User: The target is an Immunity protein 35 domain-containing protein from Bacillales.

Target sequence: MKLSRERAEQLALEYVNKDRNENFKLELIGVGISRIYPKYWAATFEVRTSQGDILEGPLLILVDDDLEKAMSLEEAVESHIANRDK

Starting nanobody, numbered sequentially rather than by an antibody scheme: EVQLLESGGGEVQPGGSLRLSCAASGFTFSSYYMHWYRQAPGKQREWVSTIYASGGRKYAESVKGRFTISRDNAKNTLYLQMSSLRAEDTAVYYCARFTRGRRLHLVWGQGTLVTVKP

Backbone model:
Amino acid sequence: MKLSRERAEQLALEYVNKDRNENFKLELIGVGISRIYPKYWAATFEVRTSQGDILEGPLLILVDDDLEKAMSLEEAVESHIANRDK
Amino acid sequence: EVQLLESGGGEVQPGGSLRLSCAASGFTFSSYYMHWYRQAPGKQREWVSTIYASGGRKYAESVKGRFTISRDNAKNTLYLQMSSLRAEDTAVYYCARFTRGRRLHLVWGQGTLVTVKP
């Protein structure tokens, strides 16, 4: 991996804060290398109320180490499908 | 094609009760966490209650013990039973769910107005 864990974390945080929302909070709970997609970092967030109650299951944000770009799981799957012959 | 339609709002005296409904269509209702939010005049929209797909329930401290969230998955309907209503509960109430897709955000219904007379 050419990105540090800290840099991958920063990219994931920038992604989730791009469209900041006052109606829920995202809290980072972990960053690691994806075991399924080893060129990706995986950042895990919990979606919570301002009181700390969980609103949604863990949200997974992936960071492509080569492109240095964060994306949702759905975006990563679409990107992987589009590039499978390359 | 996701649609959320709230109903059941109206005027009520302090201490009174109302039951709100939210008719859901265009998605697999039973698999989603469902939420109630409200927005009082001049204020930001605030979280009221959540019901998990498993049936677990959470409430904002300001409504705990007075409001009950429930769901009927066979009817694709979310409910909010409100009791011991207070003037500060006056707001437009919104039914909501999170998107599944490229970006995480809440999808809202049109809202239903609850007015608690002073």

Advisor: All structures and outcomes here are computed predictions, with no binding measurements behind them.

User: With F to V at position 98 of the binder, is the variant predicted to bind less or more avidly than the start?

Advisor: Less avidly. In CDR3, F98 rests against the target's F24, V47, L55 and E56, a largely hydrophobic patch. Valine may be too short to cover it, though the variant has no reliable pose to confirm this. The start remains the working design.

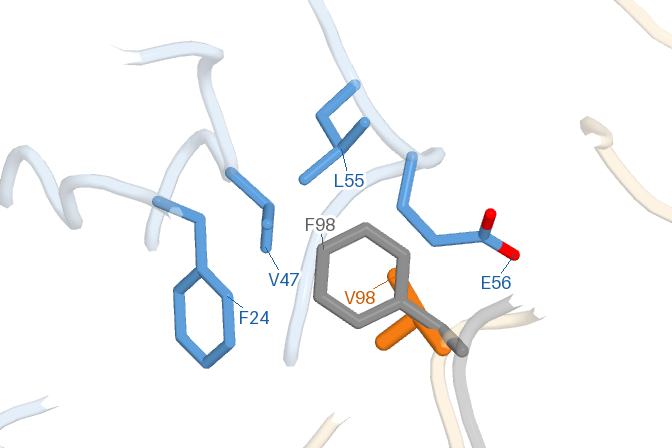
F to V at position 98, with the old side chain gray, the new one orange, and target residues F24, V47, L55 and E56 blue. The close-ups each come from a single predicted structure, whose polar contacts are dashed; the text goes by what most predictions agree on, which may be fewer bonds.

User: Would predicted binding be better or worse after G to Y at position 101, R to I at 102 and L to Y at 106?

Advisor: Far worse. Originally, the binder's R102 forms salt bridges with target E75 and E78, L106 lies against target F24, and G101 grazes the surface. Isoleucine cannot pair with those acids, but the variant cannot be placed confidently, and any of these CDR3 mutations could contribute.

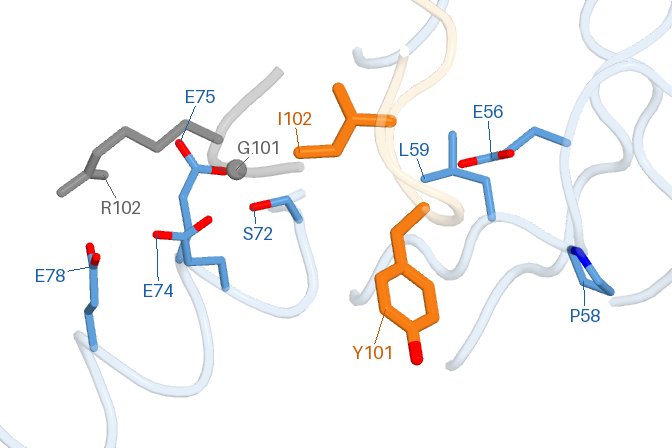
R to I at position 102 and G to Y at 101, laid onto the earlier pose near target S72, E74, E75 and E78.

User: Does R to N at position 103 reduce the predicted affinity?

Advisor: Yes, it reduces it. R103 in CDR3 makes a salt bridge with target D19, while sitting near the like charge of target K18. Asparagine removes both attraction and repulsion. The attraction may matter more in this design, but the new pose is too uncertain to say.

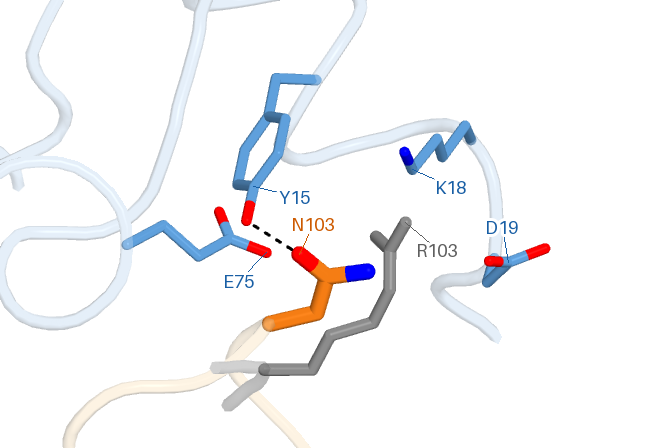
R to N at position 103, beside target Y15, K18, D19 and E75.

User: With Y to N at position 33, is the variant expected to bind more tightly than the working design?

Advisor: Yes, more tightly. Y33 in CDR1 leans on target L55 and E56, whereas asparagine hydrogen-bonds to E56 and the backbone of L55. Its small amide seems to suit the polar groups of this target loop. The binder's Y52 also gains packing against target I54, and its R103 is no longer close to target K18. This becomes the working design.

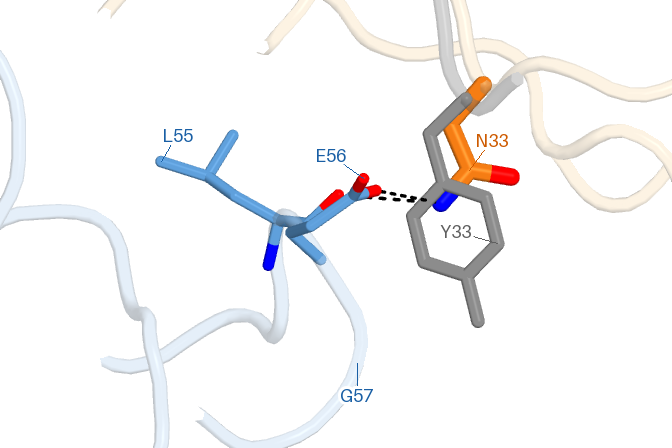
Y to N at position 33, beside target L55, E56 and G57.

User: Does Y to F at position 59 make the modelled binding less or more avid?

Advisor: About equally avid. Y59 in CDR2 hydrogen-bonds through its backbone to target Q51. Phenylalanine only brushes Q51, and the binder's W47 stops packing there too, suggesting that these contacts add little. The working design keeps Y59.

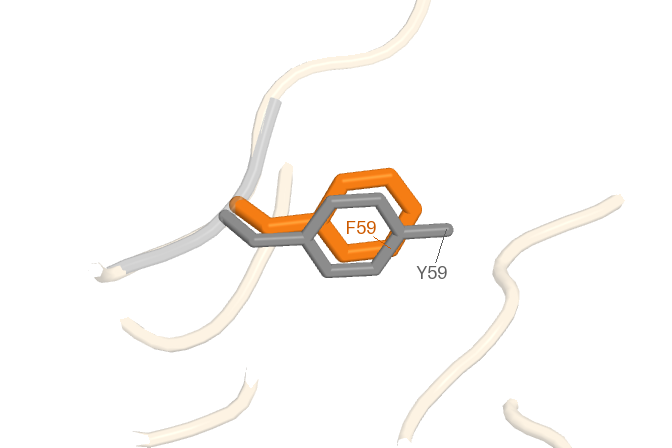
Y to F at position 59, with no target residue near enough to draw.

User: Should the binder be expected to bind better or worse after N to M at position 33?

Advisor: Neither, it should be similar. Methionine trades asparagine's hydrogen bonds for packing on the same target residues, L55 and E56, while the binder's R100 gains hydrogen bonds to the target backbone at G57 and P58. Gains and losses apparently balance, and N33 stays.

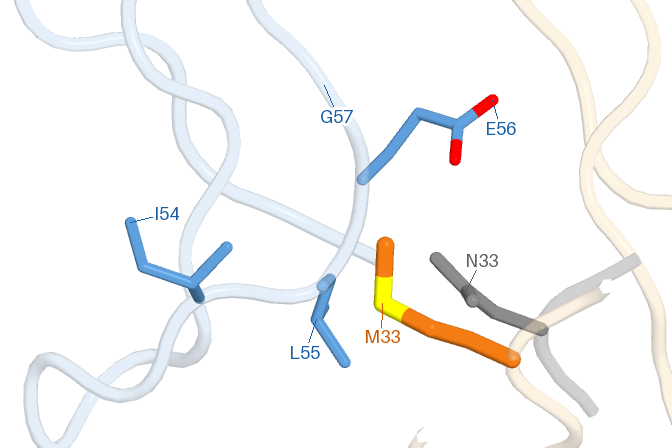
N to M at position 33, near target I54, L55, E56 and G57.

User: Does F to Q at position 98 lower the computed affinity?

Advisor: Yes, sharply. A flexible polar amide replaces the ring that covers target F24, V47, L55 and E56, and no dependable pose emerges. Glutamine is probably a poor partner for the nonpolar side chains in that patch.

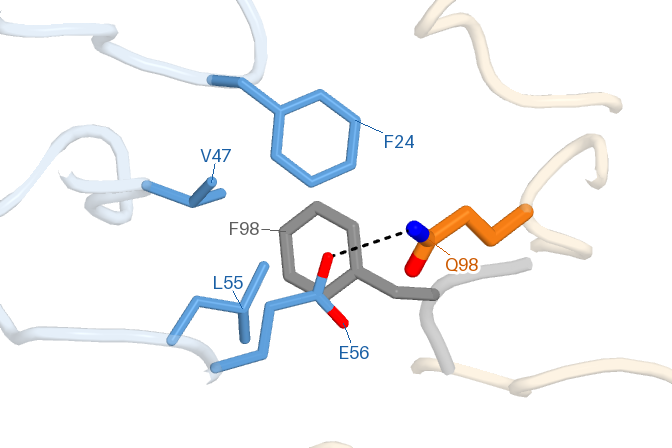
F to Q at position 98, facing target F24, V47, L55 and E56.

User: Is tighter binding predicted with Y to H at position 59, F to T at 98 and R to N at 100?

Advisor: No, it is about as tight. H59 retains the backbone hydrogen bond to target Q51. T98 gives up the ring's hydrophobic contacts but packs against and hydrogen-bonds to target E56, and position 100 makes only glancing contact before and after. Elsewhere, binder L106 gains target N23, while binder W47 loses target D53 and L55. The new contacts may offset the missing ring in this combination, which is not carried forward.

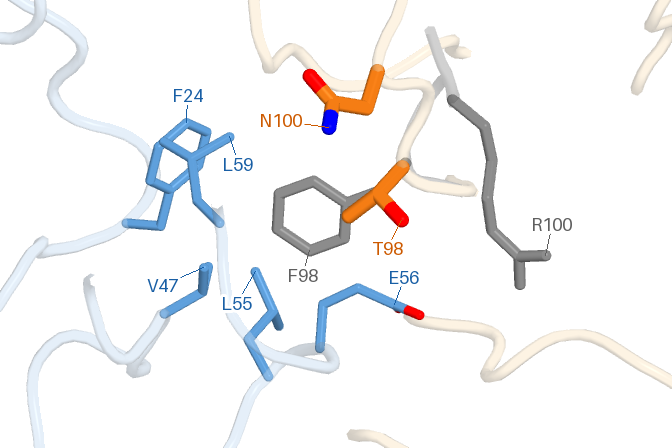
F to T at position 98 and R to N at 100, near target F24, V47, E56 and L59.

User: With T to N at position 99 and H to K at 105, is the variant predicted to bind less or more avidly?

Advisor: More avidly. Direct contacts hardly explain it: neither residue at 99 touches the target consistently, and position 105 goes from no stable contact to skimming target F24. The pair may instead alter how CDR3 sits. Binder N33 gains packing and H35 a hydrogen bond with target E56, and R100 bonds to the backbone of target G57. Meanwhile, binder W47 and F98 leave target L55, and R103 loses its salt bridge to target D19. Both mutations enter the working design.

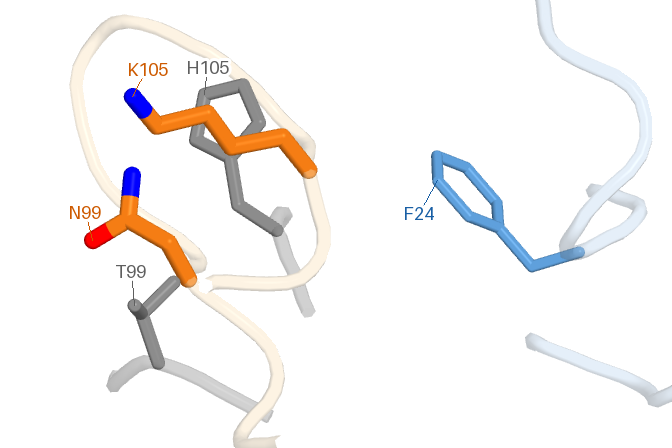
H to K at position 105 and T to N at 99, with target F24.

User: Would modelled binding be better or worse after T to V at position 50 and L to R at 104?

Advisor: Far worse. L104 in CDR3 nestles against target V16, D19 and L59. Arginine loses V16 but adds contacts with target Y15 and F24 and a salt bridge to D19. In CDR2, position 50 loses a faint touch on target L55, and elsewhere binder R102 loses its backbone bond to target K18. These contacts do not readily explain so large a drop. Partly burying a charge may be costly, but valine's share is unknown.

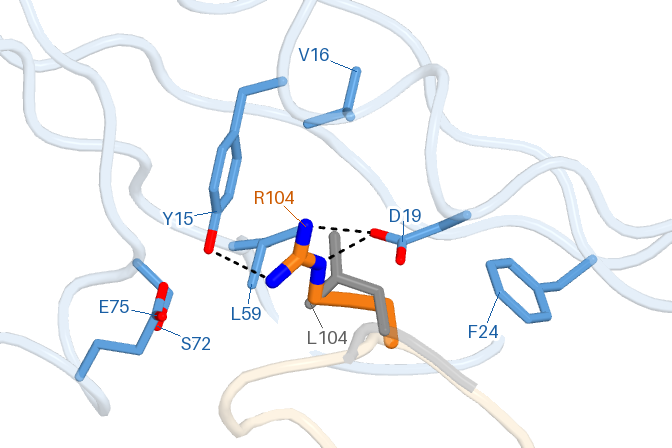
L to R at position 104, among target Y15, V16, D19, F24 and L59.

User: Do R to M at position 100 and L to Y at 104 reduce the expected affinity?

Advisor: Yes, they reduce it. In the working design, R100 forms a salt bridge with target E56 and hydrogen-bonds to the backbone of G57 and P58. Methionine offers only packing, on E56 and L59. Y104 leaves target V16 and D19 for I61 and S72, bonding to the backbone of L60 and L73. Binder H35 also loses its bond to E56. The new contacts seem not to repay the lost ones.

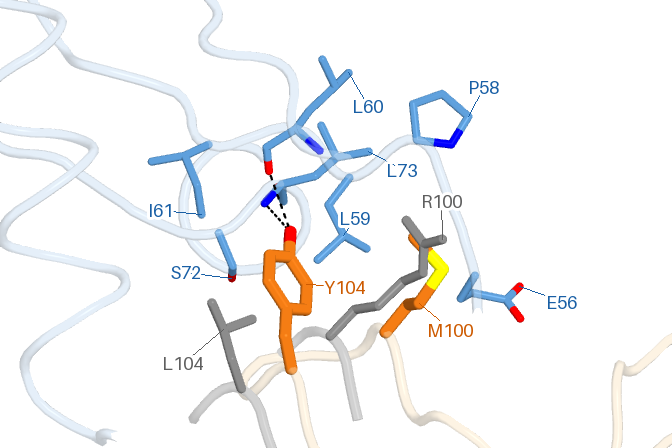
L to Y at position 104 and R to M at 100, near target E56, L59, I61 and S72.

User: Does R to L at position 100, on its own, give tighter predicted binding?

Advisor: No, less tight. Leucine touches target E56 but cannot reproduce arginine's salt bridge or its bonds to the target backbone. Binder N33 loses packing and H35 its hydrogen bond with E56, although contacts with target L55 and D19 return. This single mutation suggests that arginine supports the polar network around E56 in the working design.

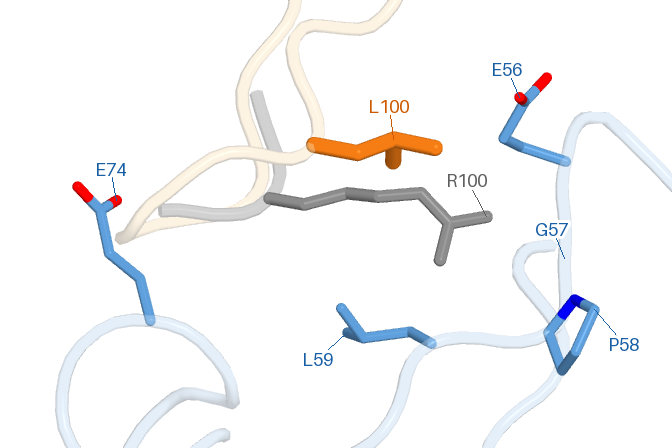
R to L at position 100, beside target E56, G57, P58 and L59.

User: Is binding predicted to be less or more avid with N to Y at position 33, Y to F at 52 and R to H at 103?

Advisor: More avid. Y33 packs against target L55 and E56 without asparagine's hydrogen bonds. F52 in CDR2 loses tyrosine's hydrogen bond and packing with target I54, and position 103 only grazes target D19 either way. Binder H35 gains packing on E56, but losses dominate, so the contacts leave the improvement unexplained. Since asparagine beats tyrosine at 33 in the earlier comparison, tyrosine cannot simply take the credit. All three mutations join the working design.

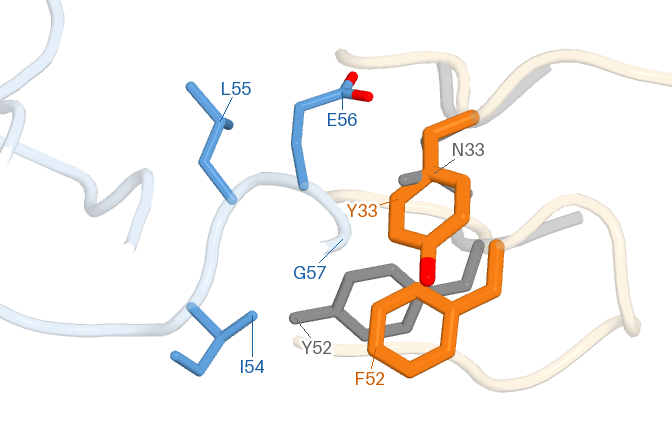
N to Y at position 33 and Y to F at 52, near target I54, L55, E56 and G57.

User: Would computed binding be better or worse after Y to N at position 33, R to Y at 100 and L to P at 104?

Advisor: Worse, apparently. N33 regains a hydrogen bond to target E56, but Y100 loses the E56 salt bridge and the bond to P58, keeping G57 and L59. Proline contacts target F24 and L59, giving up V16 and D19, and has no backbone NH to donate. The losses at 100 and 104 plausibly outweigh the gains, which include binder R102 pairing with target E78 and H103 bonding to target D19.

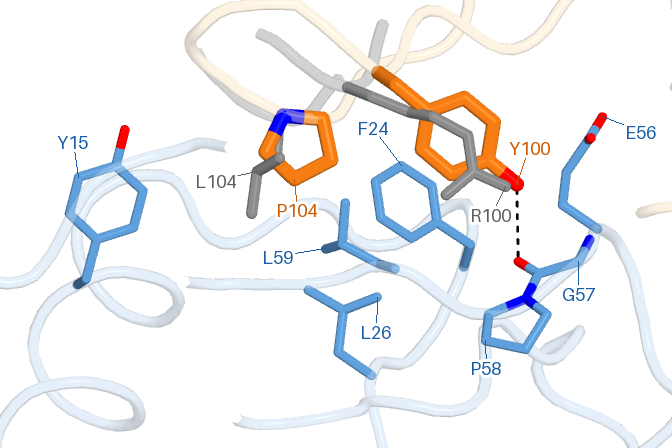
R to Y at position 100 and L to P at 104, near target F24, E56, G57 and L59.

User: Do F to Y at position 98 and R to H at 102 reduce the predicted affinity?

Advisor: Yes, greatly. F98 sits against target F24, V47 and E56, while R102 forms a salt bridge with target E75 and backbone hydrogen bonds with Y15 and K18. Tyrosine brings a hydroxyl to a mostly nonpolar patch, and histidine is shorter than arginine and usually neutral. Either could hurt, and there is no trustworthy pose to distinguish them.

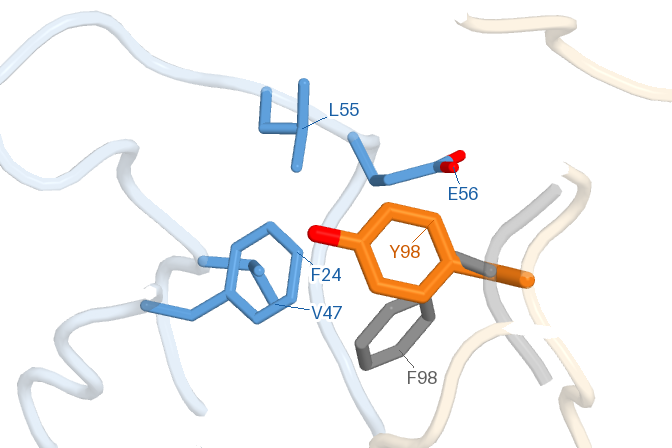
F to Y at position 98, beside target F24, V47, L55 and E56.

User: With K to M at position 58 and H to N at 103, is the variant expected to bind more tightly?

Advisor: No, far less tightly. Position 58 in CDR2 only skims target D53 and I54 with either side chain, and N103 loses just a light touch on target D19. The damage seems indirect: binder R102 and L104 lose backbone hydrogen bonds to target Y15 and D19, and framework Y37 loses packing on target N23. Asparagine at 103 also fares poorly alone in the starting design, so it may unsettle CDR3.

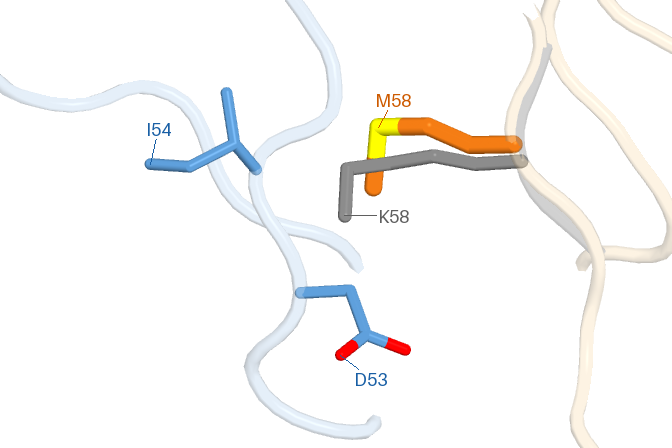
K to M at position 58, next to target D53 and I54.

User: In the present working design, does F to V at position 98 give less or more avid predicted binding?

Advisor: Far less avid. The ring's contacts here are target F24, V47 and E56, and with valine the binder again has no convincing placement. The mutations carried forward apparently do not compensate for a short side chain that offers no hydrogen bond in return.

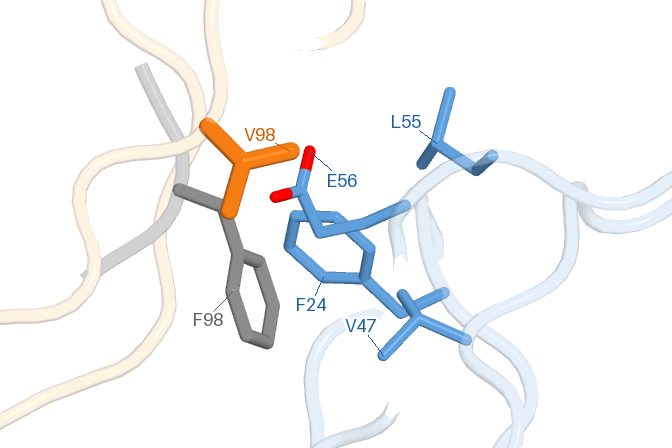
F to V at position 98, with target F24, V47, L55 and E56.

User: Would predicted binding be better or worse after F to M at position 98 and G to H at 101?

Advisor: Worse, apparently. Methionine keeps the ring's three target partners, and H101 turns glycine's marginal contact into packing on target E74, E75 and E78, with a hydrogen bond to E78. Binder H103 gains a bond to target D19, but L104 loses packing there and L106 leaves target N23. The contacts give no clear cause; a flat ring at 98 or glycine's flexibility at 101 may matter.

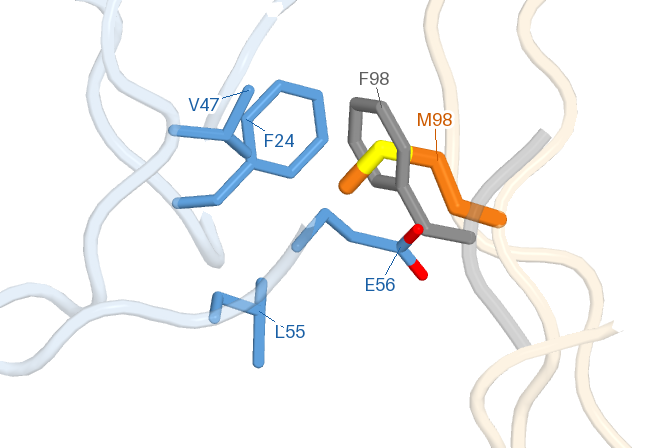
F to M at position 98, against target F24, V47, L55 and E56.

User: Which design comes out best overall?

Advisor: The working design with Y to F at position 52, T to N at 99, R to H at 103 and H to K at 105, and position 33 back at its original tyrosine. It is predicted to bind far better than the start, with a confidently modelled interface.

Its sequence: EVQLLESGGGEVQPGGSLRLSCAASGFTFSSYYMHWYRQAPGKQREWVSTIFASGGRKYAESVKGRFTISRDNAKNTLYLQMSSLRAEDTAVYYCARFNRGRHLKLVWGQGTLVTVKP

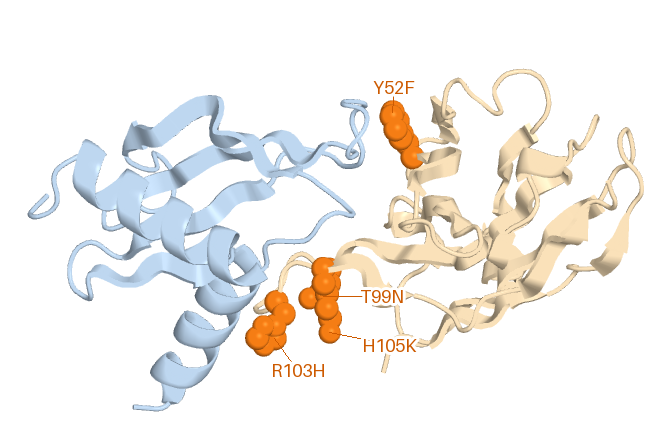
The final complex, with the target pale blue, the binder pale orange and side chains that differ from the start as orange spheres.

User: What does this target want from a binder?

Advisor: The predictions favor hydrophobic cover over target F24 and V47, alongside polar partners for the loop around E56. In the binder, phenylalanine at 98 supplies the cover, R100 pairs with E56 and bonds to the neighboring backbone, and H35 adds a hydrogen bond. Position 33 is more permissive, accepting tyrosine, asparagine or methionine depending on its surroundings.

At the target's helices, they favor a positive R102 reaching target E75 and a nonpolar L104 against target V16, D19 and nearby L59, both also bonding through their backbones. Binder Y37, L106 and W108 gather around target N23, and W47 meets target T49, Q51 and D53, though no variant isolates their contributions.

The predictions disfavor valine or glutamine at 98, leucine at 100 and asparagine at 103. Threonine at 98 with asparagine at 100 is tolerated in one combination, whereas every combination replacing G101, R102 or L104 does worse. Extra contacts alone do not ensure better predicted binding, and residues that scarcely meet the target, such as the pair at 99 and 105, can still matter, perhaps by positioning the rest of CDR3.